An arginine on a helix of the target sits beside a patch of small and medium hydrophobic side chains, with glutamates and an exposed strand nearby. The target is an HMA domain-containing protein from Terriglobus, possibly a single domain of it, and the binder is a 118-residue nanobody. Every structure here, and every effect on binding, comes from computer prediction rather than measurement.

Target sequence: MTTVDVLYHFEIAPSERSVLAIARIREVYGIRRVTLDERAKTIGLEYDATRLAEPAVRQLVRRAGVMLVDPPSPEEPLEIDDPAVAQA

Starting nanobody: QVKLEESGGGLVQAGGSLRLSCAASGRTSSIYLMGWFRQTPGKERELVAAIFWRSGNTHYADSVKGRFTISRDNAKSTVYLQMNSLKPEDTAVYYCAALLSRGGSEYWGPGTQVTVSS

Predicted starting complex, target first:
């Protein structure tokens, strides 16, 4: 069992339609968790890497209508875990 | 932080009705979307119904349209799922979920079992 966390960034808040599509990503085989953070402008996903590759996960997010941007500068990219939870 | 408490599950005969409730407590002012997922063993969670807190717009899975109704009571920070014309295939653990516009968090209730006997 191989679980991977990824964090994607967006600038424009998702519409209600896109938020519904994001909620339904949780139905996809291999997706474990989806976390939308509008304050941080991020969407985090935890998935089973034996079932899904990262490009497929990224495409699920894009198909939901999330306007993804390049990740922040690599001087300190976020870790895969939820930032608030991971440091407890 | 938000805590979700579910109630209303149980055993019912096919054709019967149940009403699920989910009360949110804590920092509920940031609630954006609340709703219900259900899960049977060996399957992924399925979104059943959702309601947007401010707009009141609702969404239903195709399998429950016309039979289930989601509603809210903003004063109590509570969402309800009225389940009518229940079928054995509706048998599942039903989870209340809340998505917030802040804090990067989704919150889940512990789940309530709904069992529909034929």
């Amino acid at each position: 069992m191989t679980t991977v966390d990824v964090l994607y960034h967006f600038e424009i808040a998702p519409s209600e339609r896109s938020v519904l599509a994001i909620a339904r990503i949780r139905e996809v085989y291999g997706i474990r968790r989806v976390t939308l953070d509008e304050r941080a402008k991020t969407i985090g996903l935890e998935y089973d890497a034996t079932r899904l590759a990262e490009p497929a996960v990224r495409q699920l997010v894009r198909r939901a209508g999330v306007m993804l941007v390049d990740p922040p500068s690599p001087e300190e990219p976020l870790e895969i875990d939820d930032p608030a939870v991971a440091q407890a | 932080q938000v805590k979700l408490e579910e109630s209303g599950g149980g055993l019912v005969q096919a054709g019967g009705s149940l009403r699920l409730s989910c009360a949110a407590s804590g920092r509920t002012s940031s609630i954006y979307l609340m709703g219900w997922f259900r899960q049977t063993p060996g399957k992924e969670r399925e979104l059943v119904a959702a309601i947007f807190w401010r707009s009141g717009n609702t969404h239903y899975a195709d399998s429950v349209k016309g039979r289930f109704t989601i509603s809210r009571d903003n004063a109590k920070s509570t969402v309800y799922l009225q389940m009518n014309s229940l079928k054995p295939e509706d048998t599942a653990v039903y989870y209340c979920a809340a998505l917030l516009s802040r804090g990067g968090s989704e919150y889940w209730g512990p789940g309530t079992q709904v069992t529909v006997s034929s």

Residues are numbered sequentially along each chain, without an antibody numbering scheme. At the start, the nanobody's CDR1 and CDR2 meet target E16, V19 and L20, and its framework covers target A23, R24, E27 and Y29. In CDR3, E106 forms a salt bridge with that arginine, target R26. Each round mutates the parent sequence, the best design so far, and is compared with it.

## Round 1: L100F

L100F scores far above the starting design and becomes the parent sequence. In CDR3, the leucine has no lasting contact with the target. Phenylalanine reaches target V19, I22, A23 and R26 on the helix and V34, T35 and L36 on the strand, while binder L33 gains contact with target L20. The larger ring probably buries hydrophobic surface that leucine leaves uncovered.

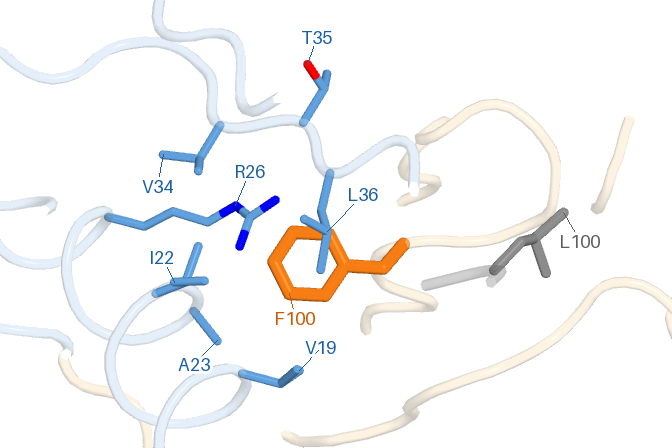
L100F, with the old side chain in gray, the new one in orange, and target residues including V19, I22, R26 and L36 in blue. Only one of the repeated predictions is pictured each time, with dashes for its possible hydrogen bonds; some don't hold up in repeat predictions, and the text doesn't count them.

## Round 2: F52M

F52M ranks lower and is dropped. The CDR2 phenylalanine lies against target E16, V19 and L20, whereas methionine misses L20. Binder F100 also loses part of the helix, and new contacts with target L36 and E38 do not compensate. A flexible chain may cover this surface less well than a flat ring.

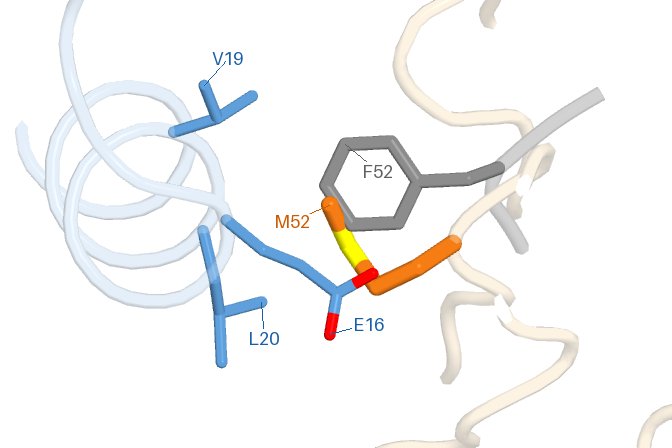
F52M beside target E16, V19 and L20.

## Round 3: F52Y

F52Y is predicted to bind far worse, so F52 stays. The variant has no reliable modelled placement, leaving no new contacts to compare. The added hydroxyl may be hard to accommodate near target V19 and L20, but that is conjecture.

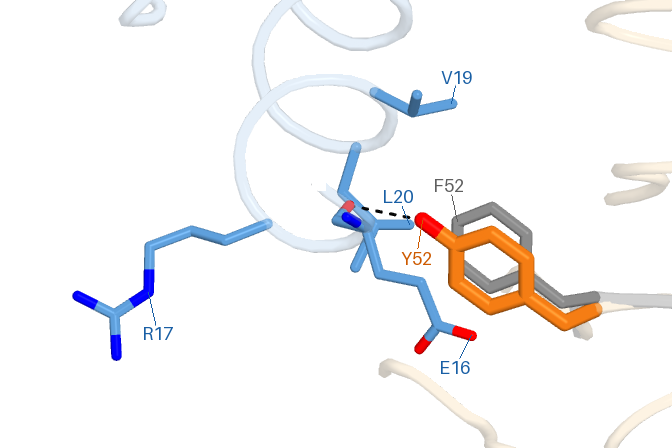
F52Y with target E16, R17, V19 and L20.

## Round 4: F100L+G103P

F100L+G103P scores below the parent sequence and is discarded. Leucine only grazes target L36, proline loses the glycine's faint contact with target D37, and binder L33 and F52 both let go of target L20. Losing the ring fits round 1, though proline may also cost something by stiffening CDR3.

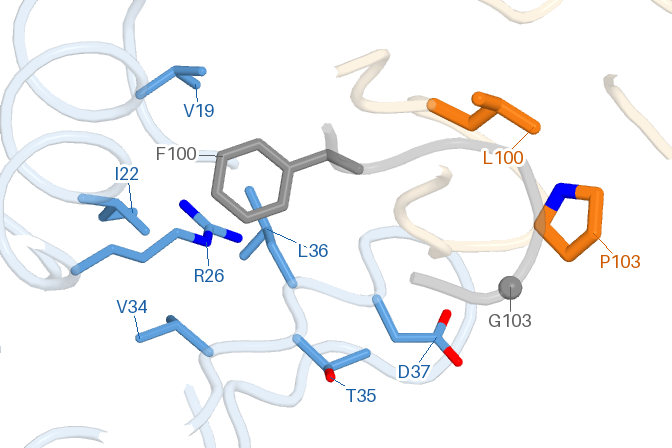
F100L+G103P with target residues including I22, R26, L36 and D37.

## Round 5: E106D

E106D is expected to help and is carried forward. Both acids form the salt bridge with target R26, so the shorter side chain may act by repositioning CDR3. Binder S101 gains a backbone hydrogen bond with target E38, and binder Y32 and F37 reach target L36 and E27, respectively. Meanwhile, F100 withdraws from target V19, I22 and A23.

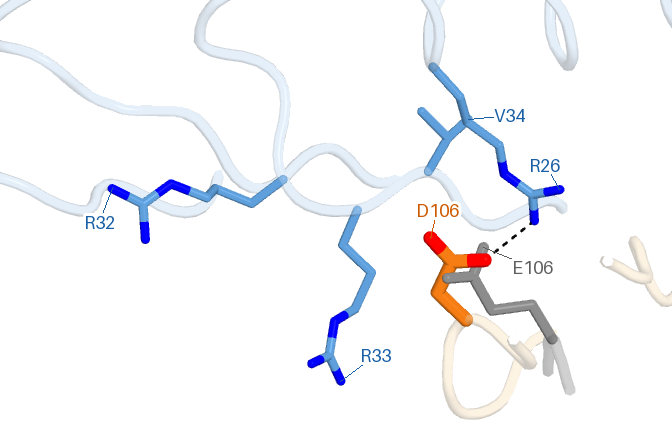
E106D near target R26, R32, R33 and V34.

## Round 6: L33V+D106Y

L33V+D106Y ranks lower, leaving the parent sequence unchanged. In CDR1, the smaller valine only brushes target V19 and L20, where leucine rests against L20. Tyrosine gives up the R26 salt bridge for contacts with target I22, A23 and V34 and hydrogen bonds to the target backbone, and the nanobody shifts. Either mutation could be responsible.

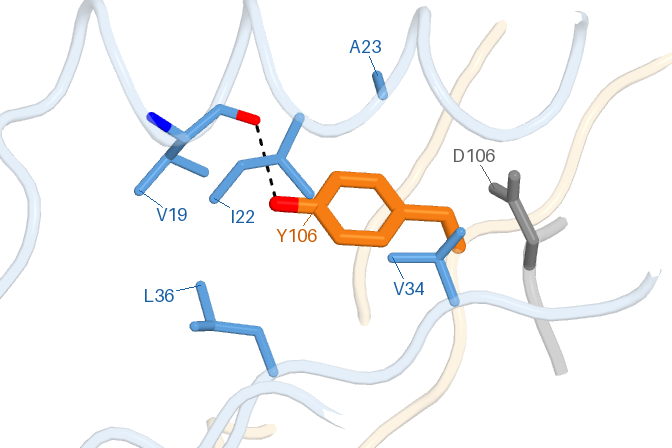
D106Y near target V19, I22, A23, V34 and L36, with the old binder laid onto the new pose.

## Round 7: D106W

On its own, D106W is predicted to bind far worse and is dropped. Tryptophan lies against target V19 and A23 but cannot pair with R26. The nanobody shifts again, and framework R45 loses its hydrogen bond to the backbone of target R26. Together with round 6, this suggests that hydrophobic bulk is a poor substitute for the acid.

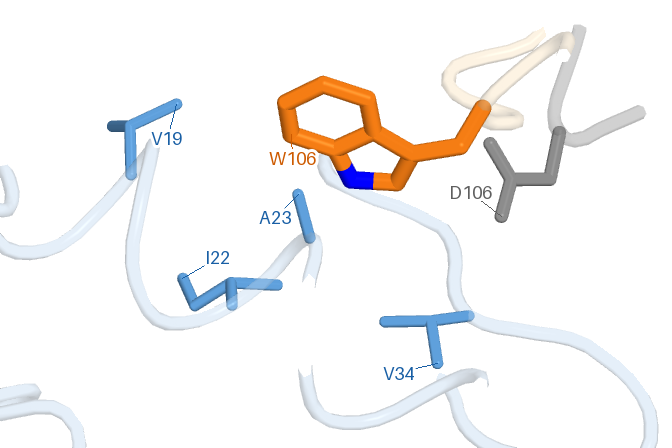
D106W near target V19, I22, A23 and V34, with the old binder laid onto the new pose.

## Round 8: S101L

S101L is expected to hurt and is not kept. The CDR3 serine touches target E38 and shares a backbone hydrogen bond with it. Leucine keeps no stable contact, and binder Y32 loses target L36 and E38. Leucine has the same backbone groups, so its side chain presumably disturbs how the loop sits.

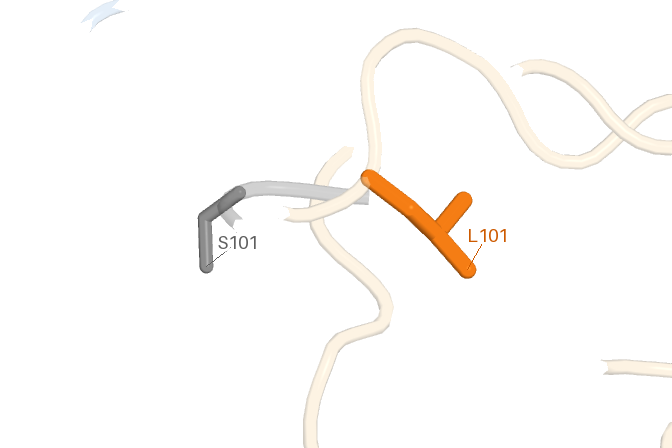
S101L, with the old binder laid onto the new pose and no target residue close enough to draw.

## Round 9: R102P+S105A

R102P+S105A scores far below the parent sequence and is set aside. Proline relieves the like-charge approach of binder R102 to target R39, and alanine loses the serine's light contact with target R33 and T35. The backbone hydrogen bonds from binder S101 to target E38 and from binder G103 to target L36 disappear. Proline may distort CDR3, although the two mutations are not tested separately.

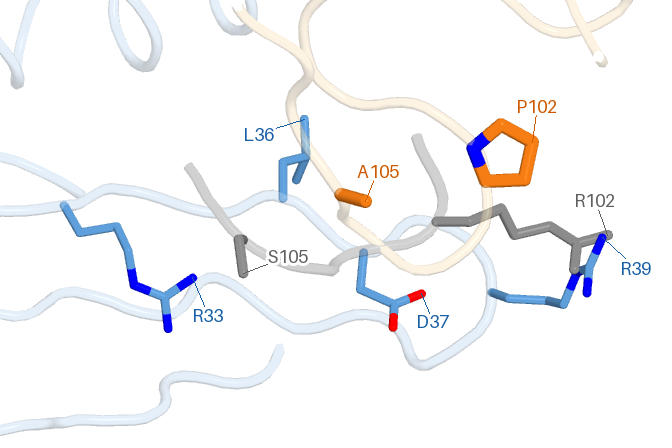
R102P+S105A with target R33, L36, D37 and R39.

## Round 10: S101R+R102F

S101R+R102F ranks higher and becomes the parent sequence. R101 retains the backbone hydrogen bond to target E38 and adds a salt bridge with it. F102 lies against target E38 and R39, replacing a positive charge that sat close to R39. Both changes plausibly improve the charge match, and neither can take the credit alone.

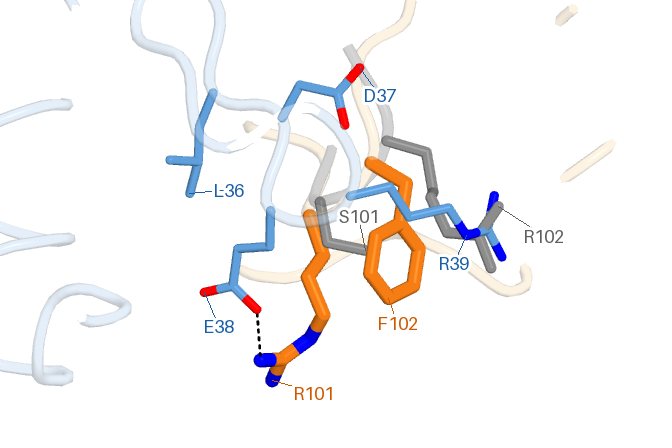
S101R+R102F with target L36, D37, E38 and R39.

## Round 11: F52E

F52E is predicted to bind far worse and is discarded. The ring's contacts with target E16, V19 and L20 give way to a negative charge near E16, and binder N57 loses its hydrogen bond to that residue. Repulsion and lost hydrophobic cover probably both contribute.

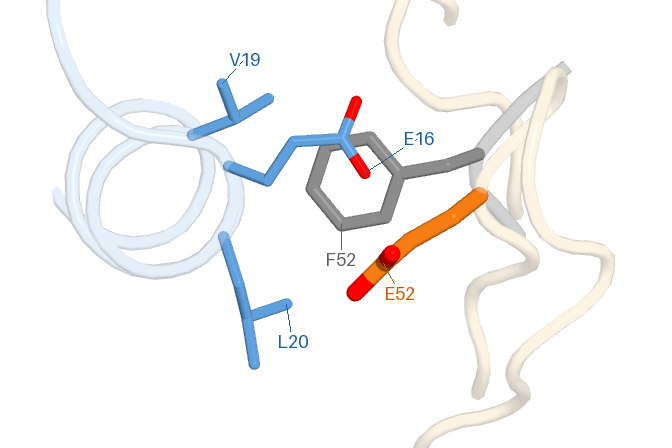
F52E beside target E16, V19 and L20.

## Round 12: F52M+N57T

F52M+N57T scores below the parent sequence, which stands. Methionine reaches target E16, V19 and L20 this time, but threonine only skims E16, losing the asparagine's hydrogen bond. That loss may matter, yet F52M already ranks lower alone in round 2, so the cost of N57T is uncertain.

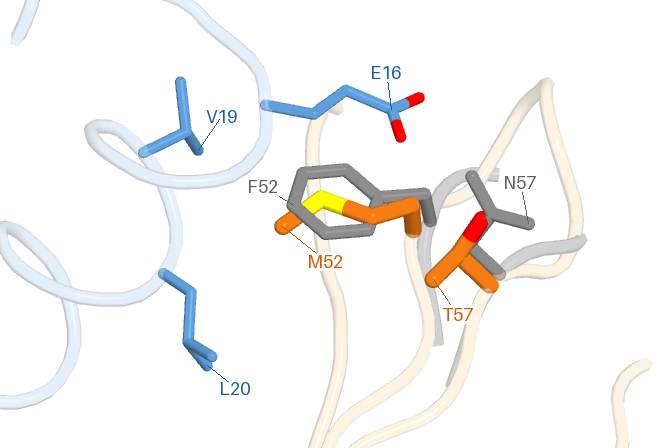
F52M+N57T beside target E16, V19 and L20.

## Round 13: Y32F

Y32F ranks about level with the parent sequence, and the tyrosine is retained. Either CDR1 ring sits against target V19 and L36, so the hydroxyl appears dispensable here.

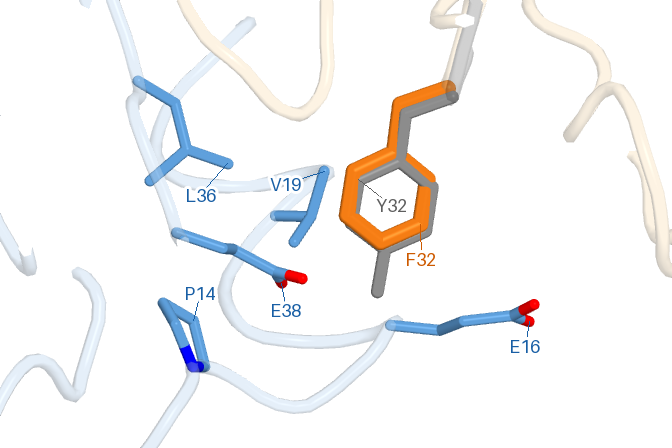
Y32F among target P14, E16, V19, L36 and E38.

## Round 14: F100M+D106W

F100M+D106W ranks far lower and is dropped. By now F100 makes only marginal contact with target L36, as does methionine. The visible change is at position 106, where tryptophan touches target A23 but forfeits the R26 salt bridge, contact with target R33 and a hydrogen bond to the backbone of target V34. Round 7 suggests that D106W could account for the drop.

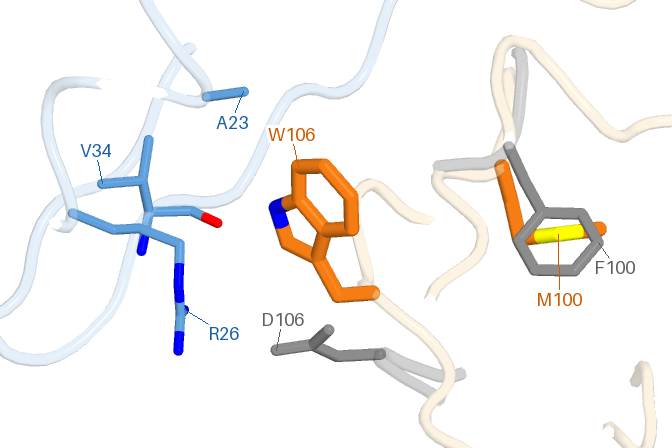
F100M+D106W near target A23, R26 and V34, with the old binder laid onto the new pose.

## Round 15: R54G+G104E

R54G+G104E is predicted to bind better, and both mutations are carried forward. Position 54 in CDR2 has no persistent target contact before or after, and position 104 in CDR3 just brushes target T35 either way. Binder R101 and D106 even lose some contacts, so the contacts do not explain the gain.

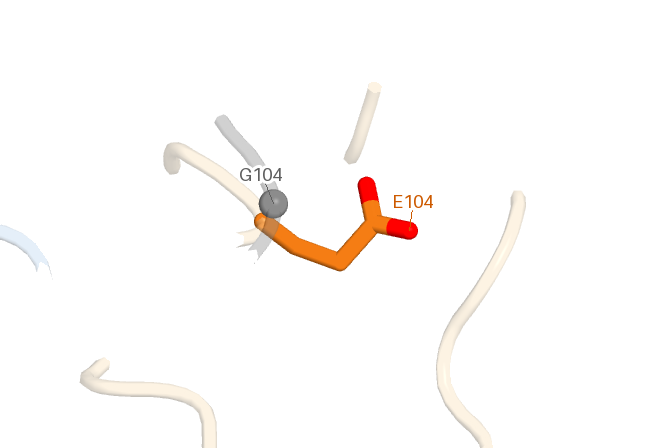
G104E, with no target residue close enough to draw.

## Round 16: L99E

L99E scores far below the parent sequence and is not kept. The CDR3 leucine rests against target L36, while glutamate instead meets target A23 and forms a salt bridge with R26. That pairing may not repay the cost of putting a charge in hydrophobic surroundings, especially with binder D106 already serving R26.

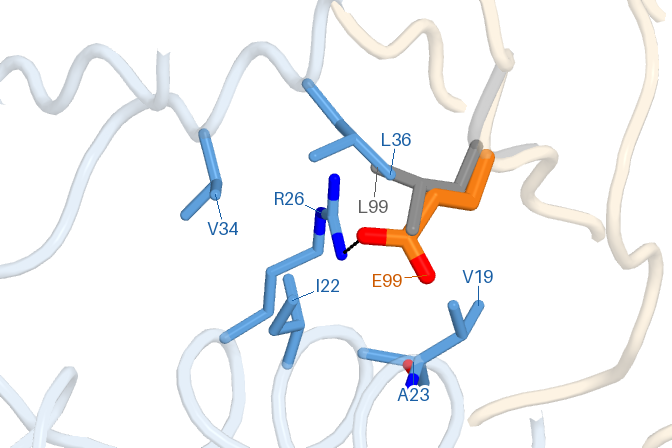
L99E among target V19, I22, A23, R26, V34 and L36.

## Round 17: Y107K

Y107K is expected to help and is adopted. The CDR3 tyrosine lightly touches target R33, and lysine has no consistent contact. Binder R101 and D106 gain contact with target E38 and R26, respectively, but binder L99 leaves target L36 and framework R45 comes near the like charge of R26. Any benefit seems indirect, and these mixed changes do not settle its cause.

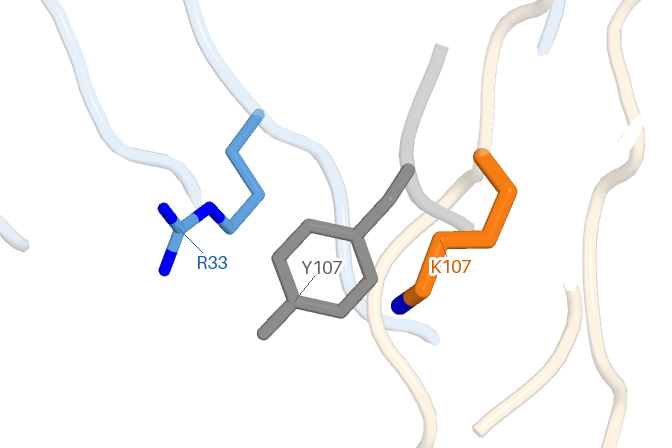
Y107K near target R33.

## The resulting design

The best design overall is R54G+L100F+S101R+R102F+G104E+E106D+Y107K. It ranks far higher than the start, and its interface is predicted with confidence.

Final nanobody: QVKLEESGGGLVQAGGSLRLSCAASGRTSSIYLMGWFRQTPGKERELVAAIFWGSGNTHYADSVKGRFTISRDNAKSTVYLQMNSLKPEDTAVYYCAALFRFGESDKWGPGTQVTVSS

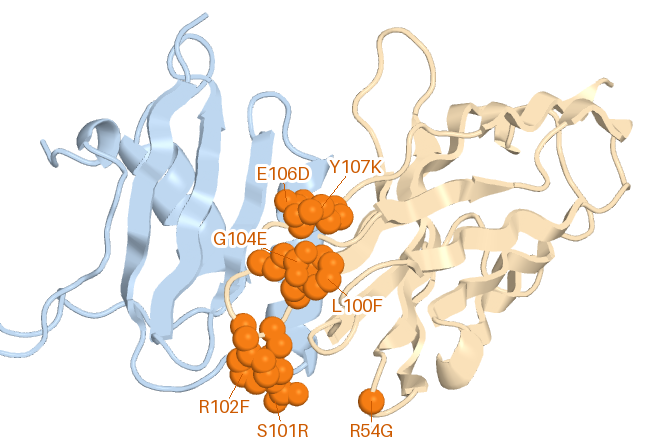
The whole final complex, with the target in pale blue, the binder in pale orange and the side chains that differ from the start as orange spheres.

## What the target wants

On the helix, the predictions favor hydrophobic cover for target V19 and L20, supplied by binder F52, L33 and an aromatic ring at position 32. Phenylalanine outranks methionine, tyrosine and glutamate at 52. Binder S55 and N57 offer hydrogen bonds to target E16, while framework F37 and L47 cover target R24 and E27.

For target R26, the predictions favor an acid at binder position 106, with aspartate ahead of glutamate. Along the strand and the following loop, they favor a CDR3 whose backbone at positions 106, 103 and 101 hydrogen bonds to target V34, L36 and E38. Arginine at 101 together with phenylalanine at 102 suits target E38 and R39. F100 brings a large early gain, although its contacts fade in later designs.

The predictions argue against acids at binder positions 52 and 99, large aromatics at 106 and leucine at 101. Proline within CDR3 is also suspect, though it is only ever tested alongside another mutation.